How does a small helical protein grip a surface where oily side chains lie among charged ones and exposed backbone? Burying the oily groups pays, but polar groups that lose their water need new partners. That is the problem posed by the strands and loops of this site on a CopC domain-containing protein from Pseudomonadota. All structures and outcomes here are computed, and none has been checked by experiment.

Target: MTIIARTIVAAAAIGLGLSSTAFAHAHLKTTVPAAESTVSTSPAELDLGFSEGLDVAFSRAALKGADGKLVETGKAALKAGDGRTLVVPLMAPLQPGYYTVDWQALSTDGHKTTGSYGFTFKP

Starting minibinder: DPDDDDFSPEDLRQLRKMPAFYERLYEEEMRAAARAESPEERRRAVERILAEAAEEMRRKFGLKDPSLIRRIVAWFRSFFLGQ

Predicted starting complex, target first:
Amino acid sequence: MTIIARTIVAAAAIGLGLSSTAFAHAHLKTTVPAAESTVSTSPAELDLGFSEGLDVAFSRAALKGADGKLVETGKAALKAGDGRTLVVPLMAPLQPGYYTVDWQALSTDGHKTTGSYGFTFKP
Amino acid sequence: DPDDDDFSPEDLRQLRKMPAFYERLYEEEMRAAARAESPEERRRAVERILAEAAEEMRRKFGLKDPSLIRRIVAWFRSFFLGQ
Repeated sequence: MTIIARTIVAAAAIGLGLSSTAFAHAHLKTTVPAAESTVSTSPAELDLGFSEGLDVAFSRAALKGADGKLVETGKAALKAGDGRTLVVPLMAPLQPGYYTVDWQALSTDGHKTTGSYGFTFKP
Repeated sequence: DPDDDDFSPEDLRQLRKMPAFYERLYEEEMRAAARAESPEERRRAVERILAEAAEEMRRKFGLKDPSLIRRIVAWFRSFFLGQ
């Protein structure tokens, strides 16, 4: 009985050290359109779901076409009731093609992360 | 070192005093960058906007710390120019 409890305690101490993942860094977890997917309908917005809460003033995403030109978007905002989802409205339907989303996030604790993903619109 | 780009708690307090300023700055950069027809034109437009923003932070909002202003400018520059 006591041997199992001692082993669990030792593993828990090591696990606490290993599972101390209270990083304030926002990591991209989900996207709409899904990263590296092909969609048949022009999206009305980009949704970027992160692992941590965001500072909206310093969190953003830029949409670029295959030619590297920036596509103008609306103002990025946090999804109502969800401070971990960045929403970027699109101002007009996309042309068919490949798109890259470059993003930069600041967690509420002040930690910067950056990344990029793509998707294809093919009606 | 990824932590070198972070903002301290004191930095965050200063940043959060000017939320409308950063919103306007982002919109100006986005519009200018989206209108640009070449990488060179985009760079020129973004750098002009950032130079004006740095002066406004110092003069209008009273930010006296040149290091903080440079880090804020770098944040907005890196997003649109990849620097």

Substitutions are always in the binder, and the starting sequence serves as the initial best design so far.

## Candidate 1: R42->L, F79->D

R42, in helix 3, has no steady partner; F79, in helix 4, lies against target R60, A61, A62 and Q104. The variant is probably a worse binder. L42 finds no partner either, while D79 forms a salt bridge with target R60 and a hydrogen bond to Q104. These may not repay the lost nonpolar packing, though R42->L could contribute.

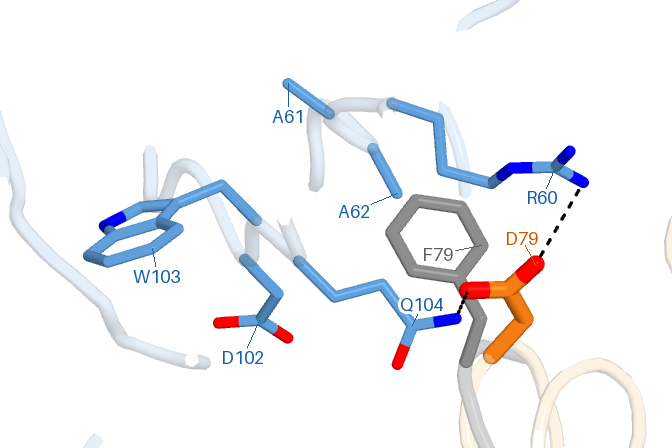
F79->D beside target R60, A62 and Q104, with the old side chain gray, the new one orange and target residues blue. The close-ups each come from a single predicted structure, whose polar contacts are dashed; only those that persist from model to model count as bonds in the text.

## Candidate 2: S67->E

S67, in helix 4, makes no lasting contact with the target. The substitution is predicted to be affinity-neutral and is not kept. Glutamate also stays clear, so its charge presumably matters little.

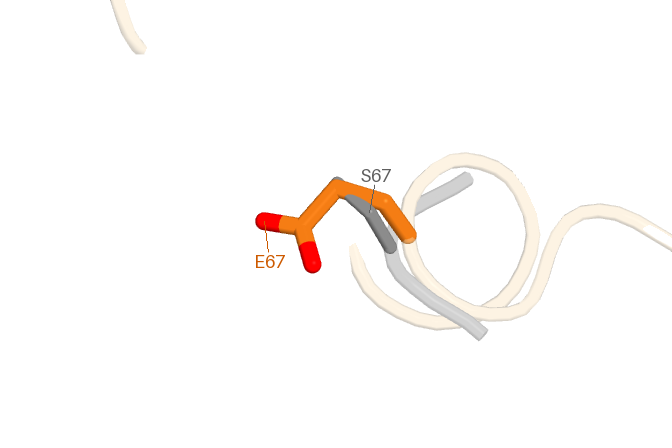
S67->E, with no target residue near enough to draw.

## Candidate 3: W75->F, F79->L

W75, in helix 4, rests on target F58, Q104, A105, L106 and K112, hydrogen-bonding to Q104 and the F58 backbone. F79 covers target R60 through A62 and Q104. Estimated affinity is lower than for the best design so far. F75 loses the hydrogen bonds and target A105 and L106; L79 retains only R60 and Q104. Losing the indole's breadth and NH donor is a plausible cause, but neither substitution is isolated.

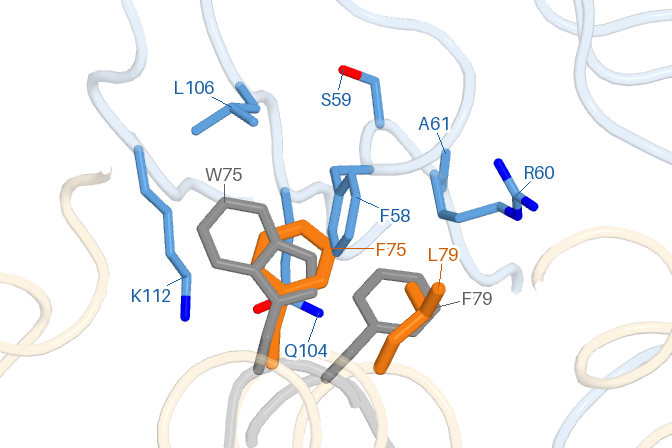
W75->F and F79->L near target F58, R60, Q104, L106 and K112.

## Candidate 4: L15->V

L15, in helix 1, leans on target F58. The variant is expected to associate about as readily as the best design so far, and leucine stays. Valine still reaches the ring, suggesting that a smaller nonpolar group suffices.

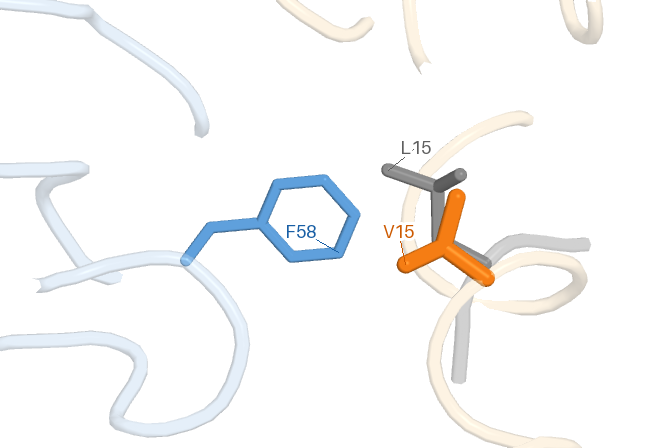
L15->V beside target F58.

## Candidate 5: F7->I

F7, in the N-terminal loop, packs against target F58 and L106 and shares a backbone hydrogen bond with G110. The result is probably a worse binder. Isoleucine keeps that bond but loses both packing partners, so a short, branched chain seems a poor replacement for the flat ring.

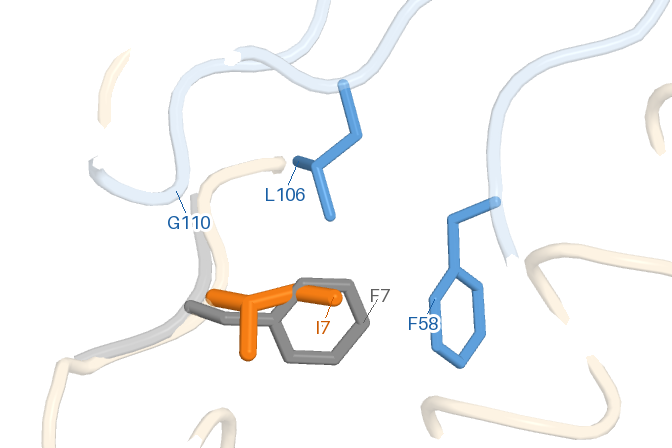
F7->I with target F58, L106 and G110.

## Candidate 6: D3->G

D3, in the same loop, only grazes target H25 and H111. The prediction is affinity-neutral, and aspartate stays. Glycine has no steady contact, but there was apparently little to lose.

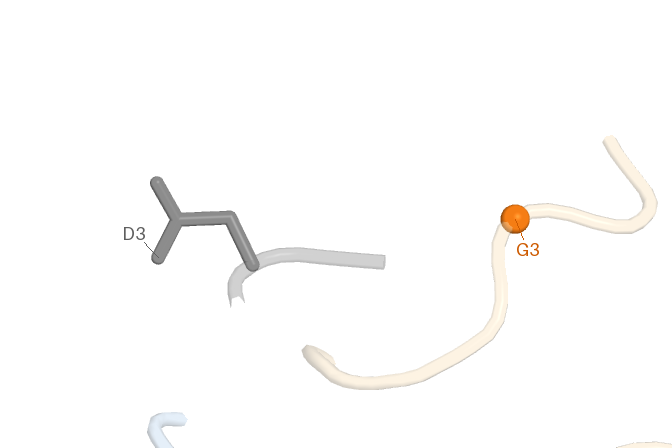
D3->G, with the old binder laid onto the new pose and no target residue near enough to draw.

## Candidate 7: D6->M, L12->N, Y22->I

Loop residue D6 touches target G110 and hydrogen-bonds to H111 and the K112 backbone. L12, in helix 1, covers target D109 and G110; Y22, in helix 2, covers A57 and F58. Estimated affinity falls below that of the best design so far. M6 keeps only packing with target H111, N12 merely brushes the surface, and I22 loses A57. Any of these losses could be responsible.

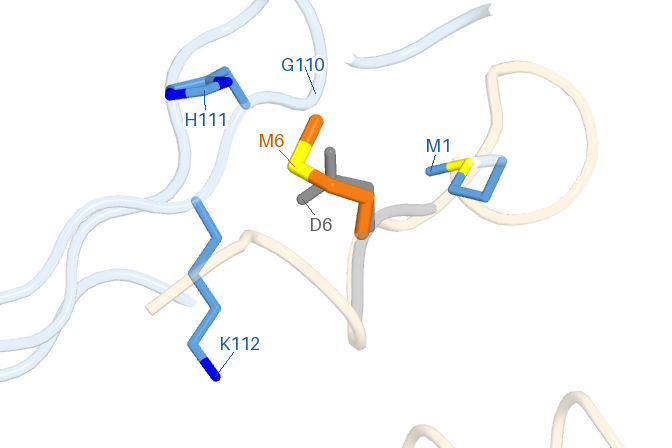
D6->M near target G110, H111 and K112.

## Candidate 8: F7->W, Y26->D, F79->H

F7 sits on target F58 and L106, Y26 in helix 2 on R60, and F79 on R60 through A62 and Q104. The variant is expected to associate less readily than the best design so far. Its placement is too uncertain to read contacts from, leaving the cause unresolved.

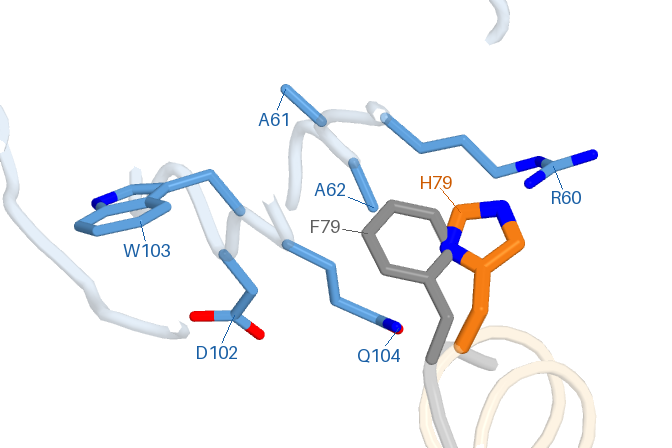
F79->H with target R60, A62, W103 and Q104.

## Candidate 9: F7->M

Methionine replaces the ring lying against target F58 and L106. This is probably a worse binder, and no reliable bound arrangement emerges. Together with isoleucine, it suggests that position 7 needs phenylalanine's shape as well as its hydrophobicity.

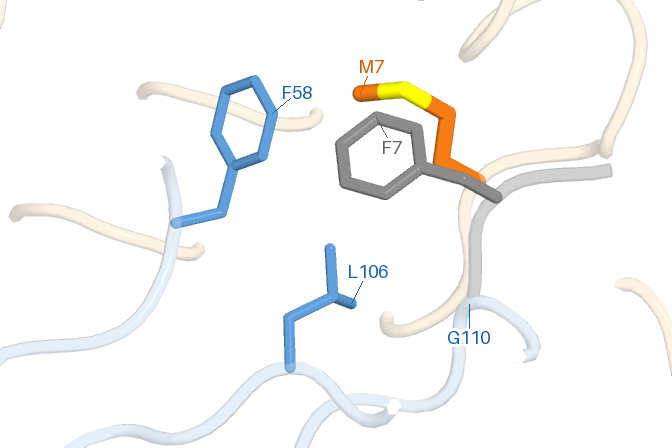
F7->M beside target F58, L106 and G110.

## Candidate 10: D6->P

D6 packs against target G110 and H111 and hydrogen-bonds to H111 and the K112 backbone. The substitution is predicted to enhance affinity, giving a new best design so far. P6 rests on target K112, and neighbors take over the hydrogen bonding: binder D4 pairs backbones with K112, and binder D5 bonds to H111. F7 loses its bond to target G110. Proline restricts backbone rotation and may settle the loop in a useful shape, which methionine would not do.

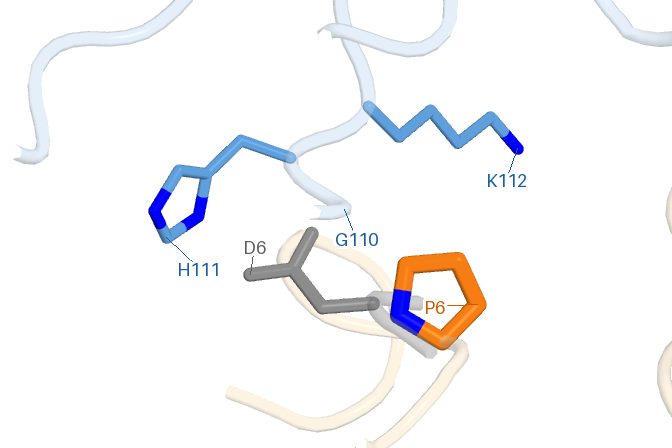
D6->P near target G110, H111 and K112.

## Candidate 11: F79->K

In the proline-bearing design, F79 contacts target R60, A61, A62, W103 and Q104. Estimated affinity is far lower than for the best design so far. No dependable pose is available, but burying a positive charge beside target R60 would plausibly be costly.

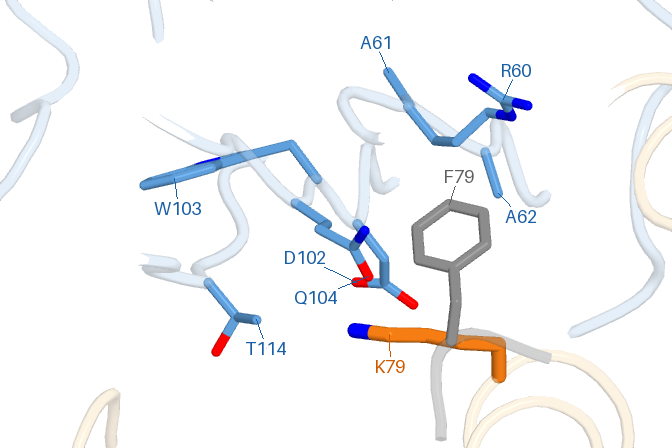
F79->K among target R60, A62, D102, W103 and Q104.

## Candidate 12: D4->T, L15->N, E27->V

D4 pairs backbones with target K112, L15 touches F58, and E27, in helix 2, skims K75. The variant is expected to associate far less readily than the best design so far. Its position on the target is uncertain. A polar amide against target F58 is one suspect, but the substitutions cannot be separated.

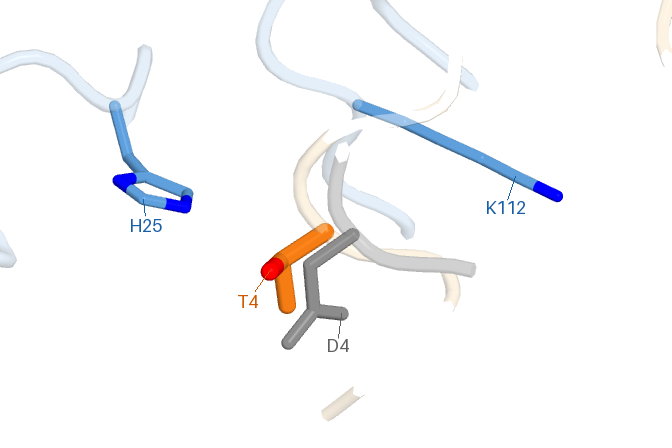
D4->T near target H25 and K112.

## Candidate 13: F79->L, F80->Y

F79 covers target R60 through A62, W103 and Q104, while its neighbor F80 touches only L70. This is probably a better binder, and both substitutions carry forward. L79 keeps most of that packing, adds target D102 and bonds through its backbone to Q104. Y80 spreads across target R60, A62 and L70, and binder R31 gains a salt bridge with target E72. The pair may share the surface better. Leucine also appeared in candidate 3, so its value may depend on its neighbors.

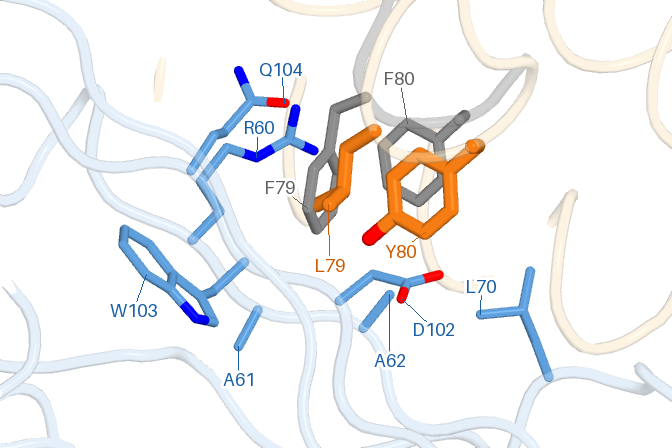
F79->L and F80->Y with target R60, A62, L70, D102 and W103.

## Candidate 14: Y26->L

Y26 now lies against target R60 and K75. The substitution is predicted to be affinity-neutral and is not adopted. Leucine keeps target R60 and trades K75 for A57, so the aromatic ring appears dispensable.

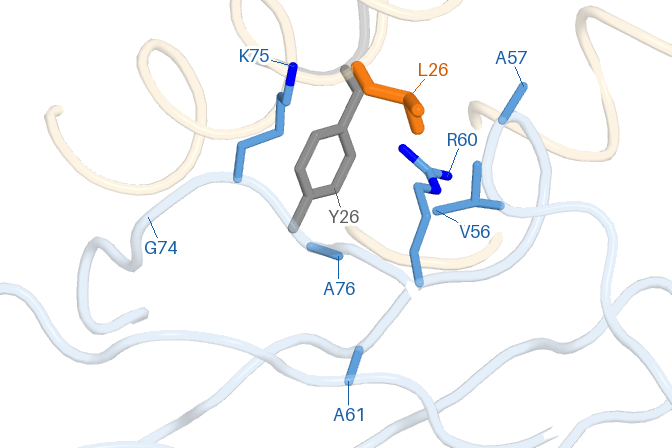
Y26->L near target A57, R60 and K75.

## Candidate 15: L12->N

L12 rests on target G110. Estimated affinity is lower than for the best design so far. Asparagine only brushes target L106, D109 and G110, and binder I72 loses contact with target F58. The substitution from candidate 7 stands alone here, suggesting that this target loop prefers a nonpolar cover.

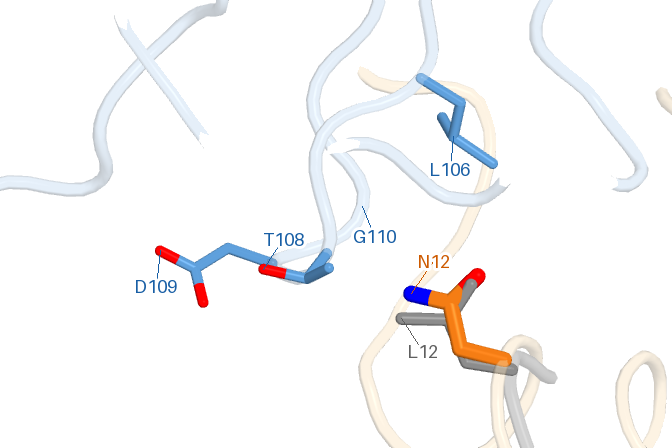
L12->N with target L106, D109 and G110.

## Candidate 16: Y26->Q

Glutamine replaces the tyrosine touching target R60 and K75. The variant is expected to associate more readily and becomes the best design so far. Q26 still packs against target R60 and adds hydrogen bonds to the backbone of V56 and A57. Its amide probably satisfies exposed backbone groups, which leucine cannot do.

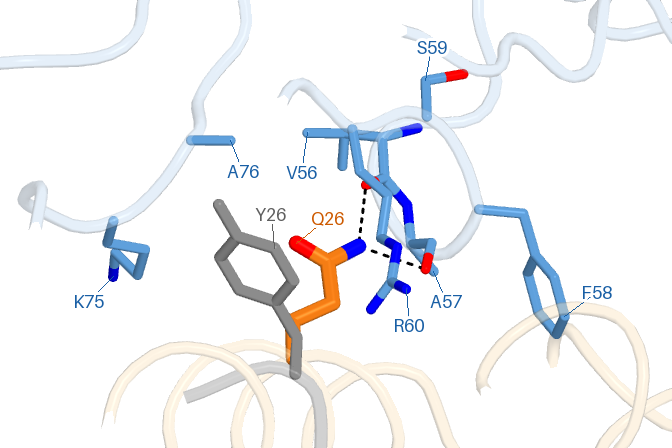
Y26->Q beside target V56, A57, R60 and K75.

## Candidate 17: D5->E, L15->M, E55->A

D5 touches and hydrogen-bonds to target H111, L15 leans on F58, and E55, in helix 3, has no steady partner. The result is probably a better binder, and all three substitutions are kept. The backbones of E5 and D3 bond to target K112, M15 stays on F58, and A55 remains clear. Binder F7 regains its bond to target G110 but leaves F58. The shifted loop may help, though no single substitution can be credited.

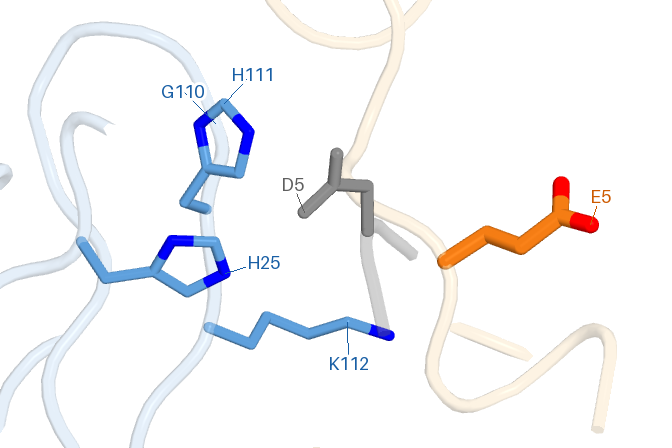
D5->E near target H25, G110, H111 and K112.

## The resulting design

Candidate 17 is the overall best, combining D5->E, D6->P, L15->M, Y26->Q, E55->A, F79->L and F80->Y. It is predicted to bind far better than the start, with a confidently modelled interface.

Final sequence: DPDDEPFSPEDLRQMRKMPAFYERLQEEEMRAAARAESPEERRRAVERILAEAAAEMRRKFGLKDPSLIRRIVAWFRSLYLGQ

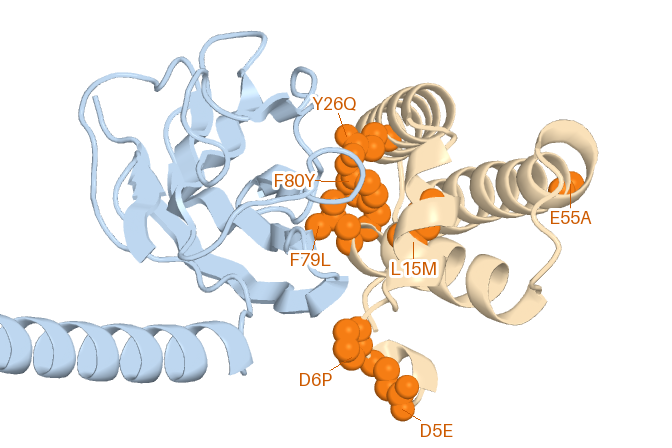
The whole final complex, with the target pale blue, the binder pale orange and side chains that differ from the start as orange spheres.

The predictions favor nonpolar cover over target F58, L106 and G110: phenylalanine at binder position 7, leucine at 12, a nonpolar chain at 15 and, on less direct evidence, tryptophan at 75. Across target R60, A62 and L70, they favor L79 paired with Y80.

Polar groups do best in these models where they meet exposed backbone, as binder Q26 does at target V56 and A57. Proline at binder position 6 suits the loop running along target G110 through K112. Salt bridges from binder R16 to target D55 and from binder E23 to target K75 persist, though neither is tested directly.

The predictions argue against charge at binder position 79, even when a salt bridge forms, against asparagine at 12, and against trading the ring at 7 for an aliphatic chain.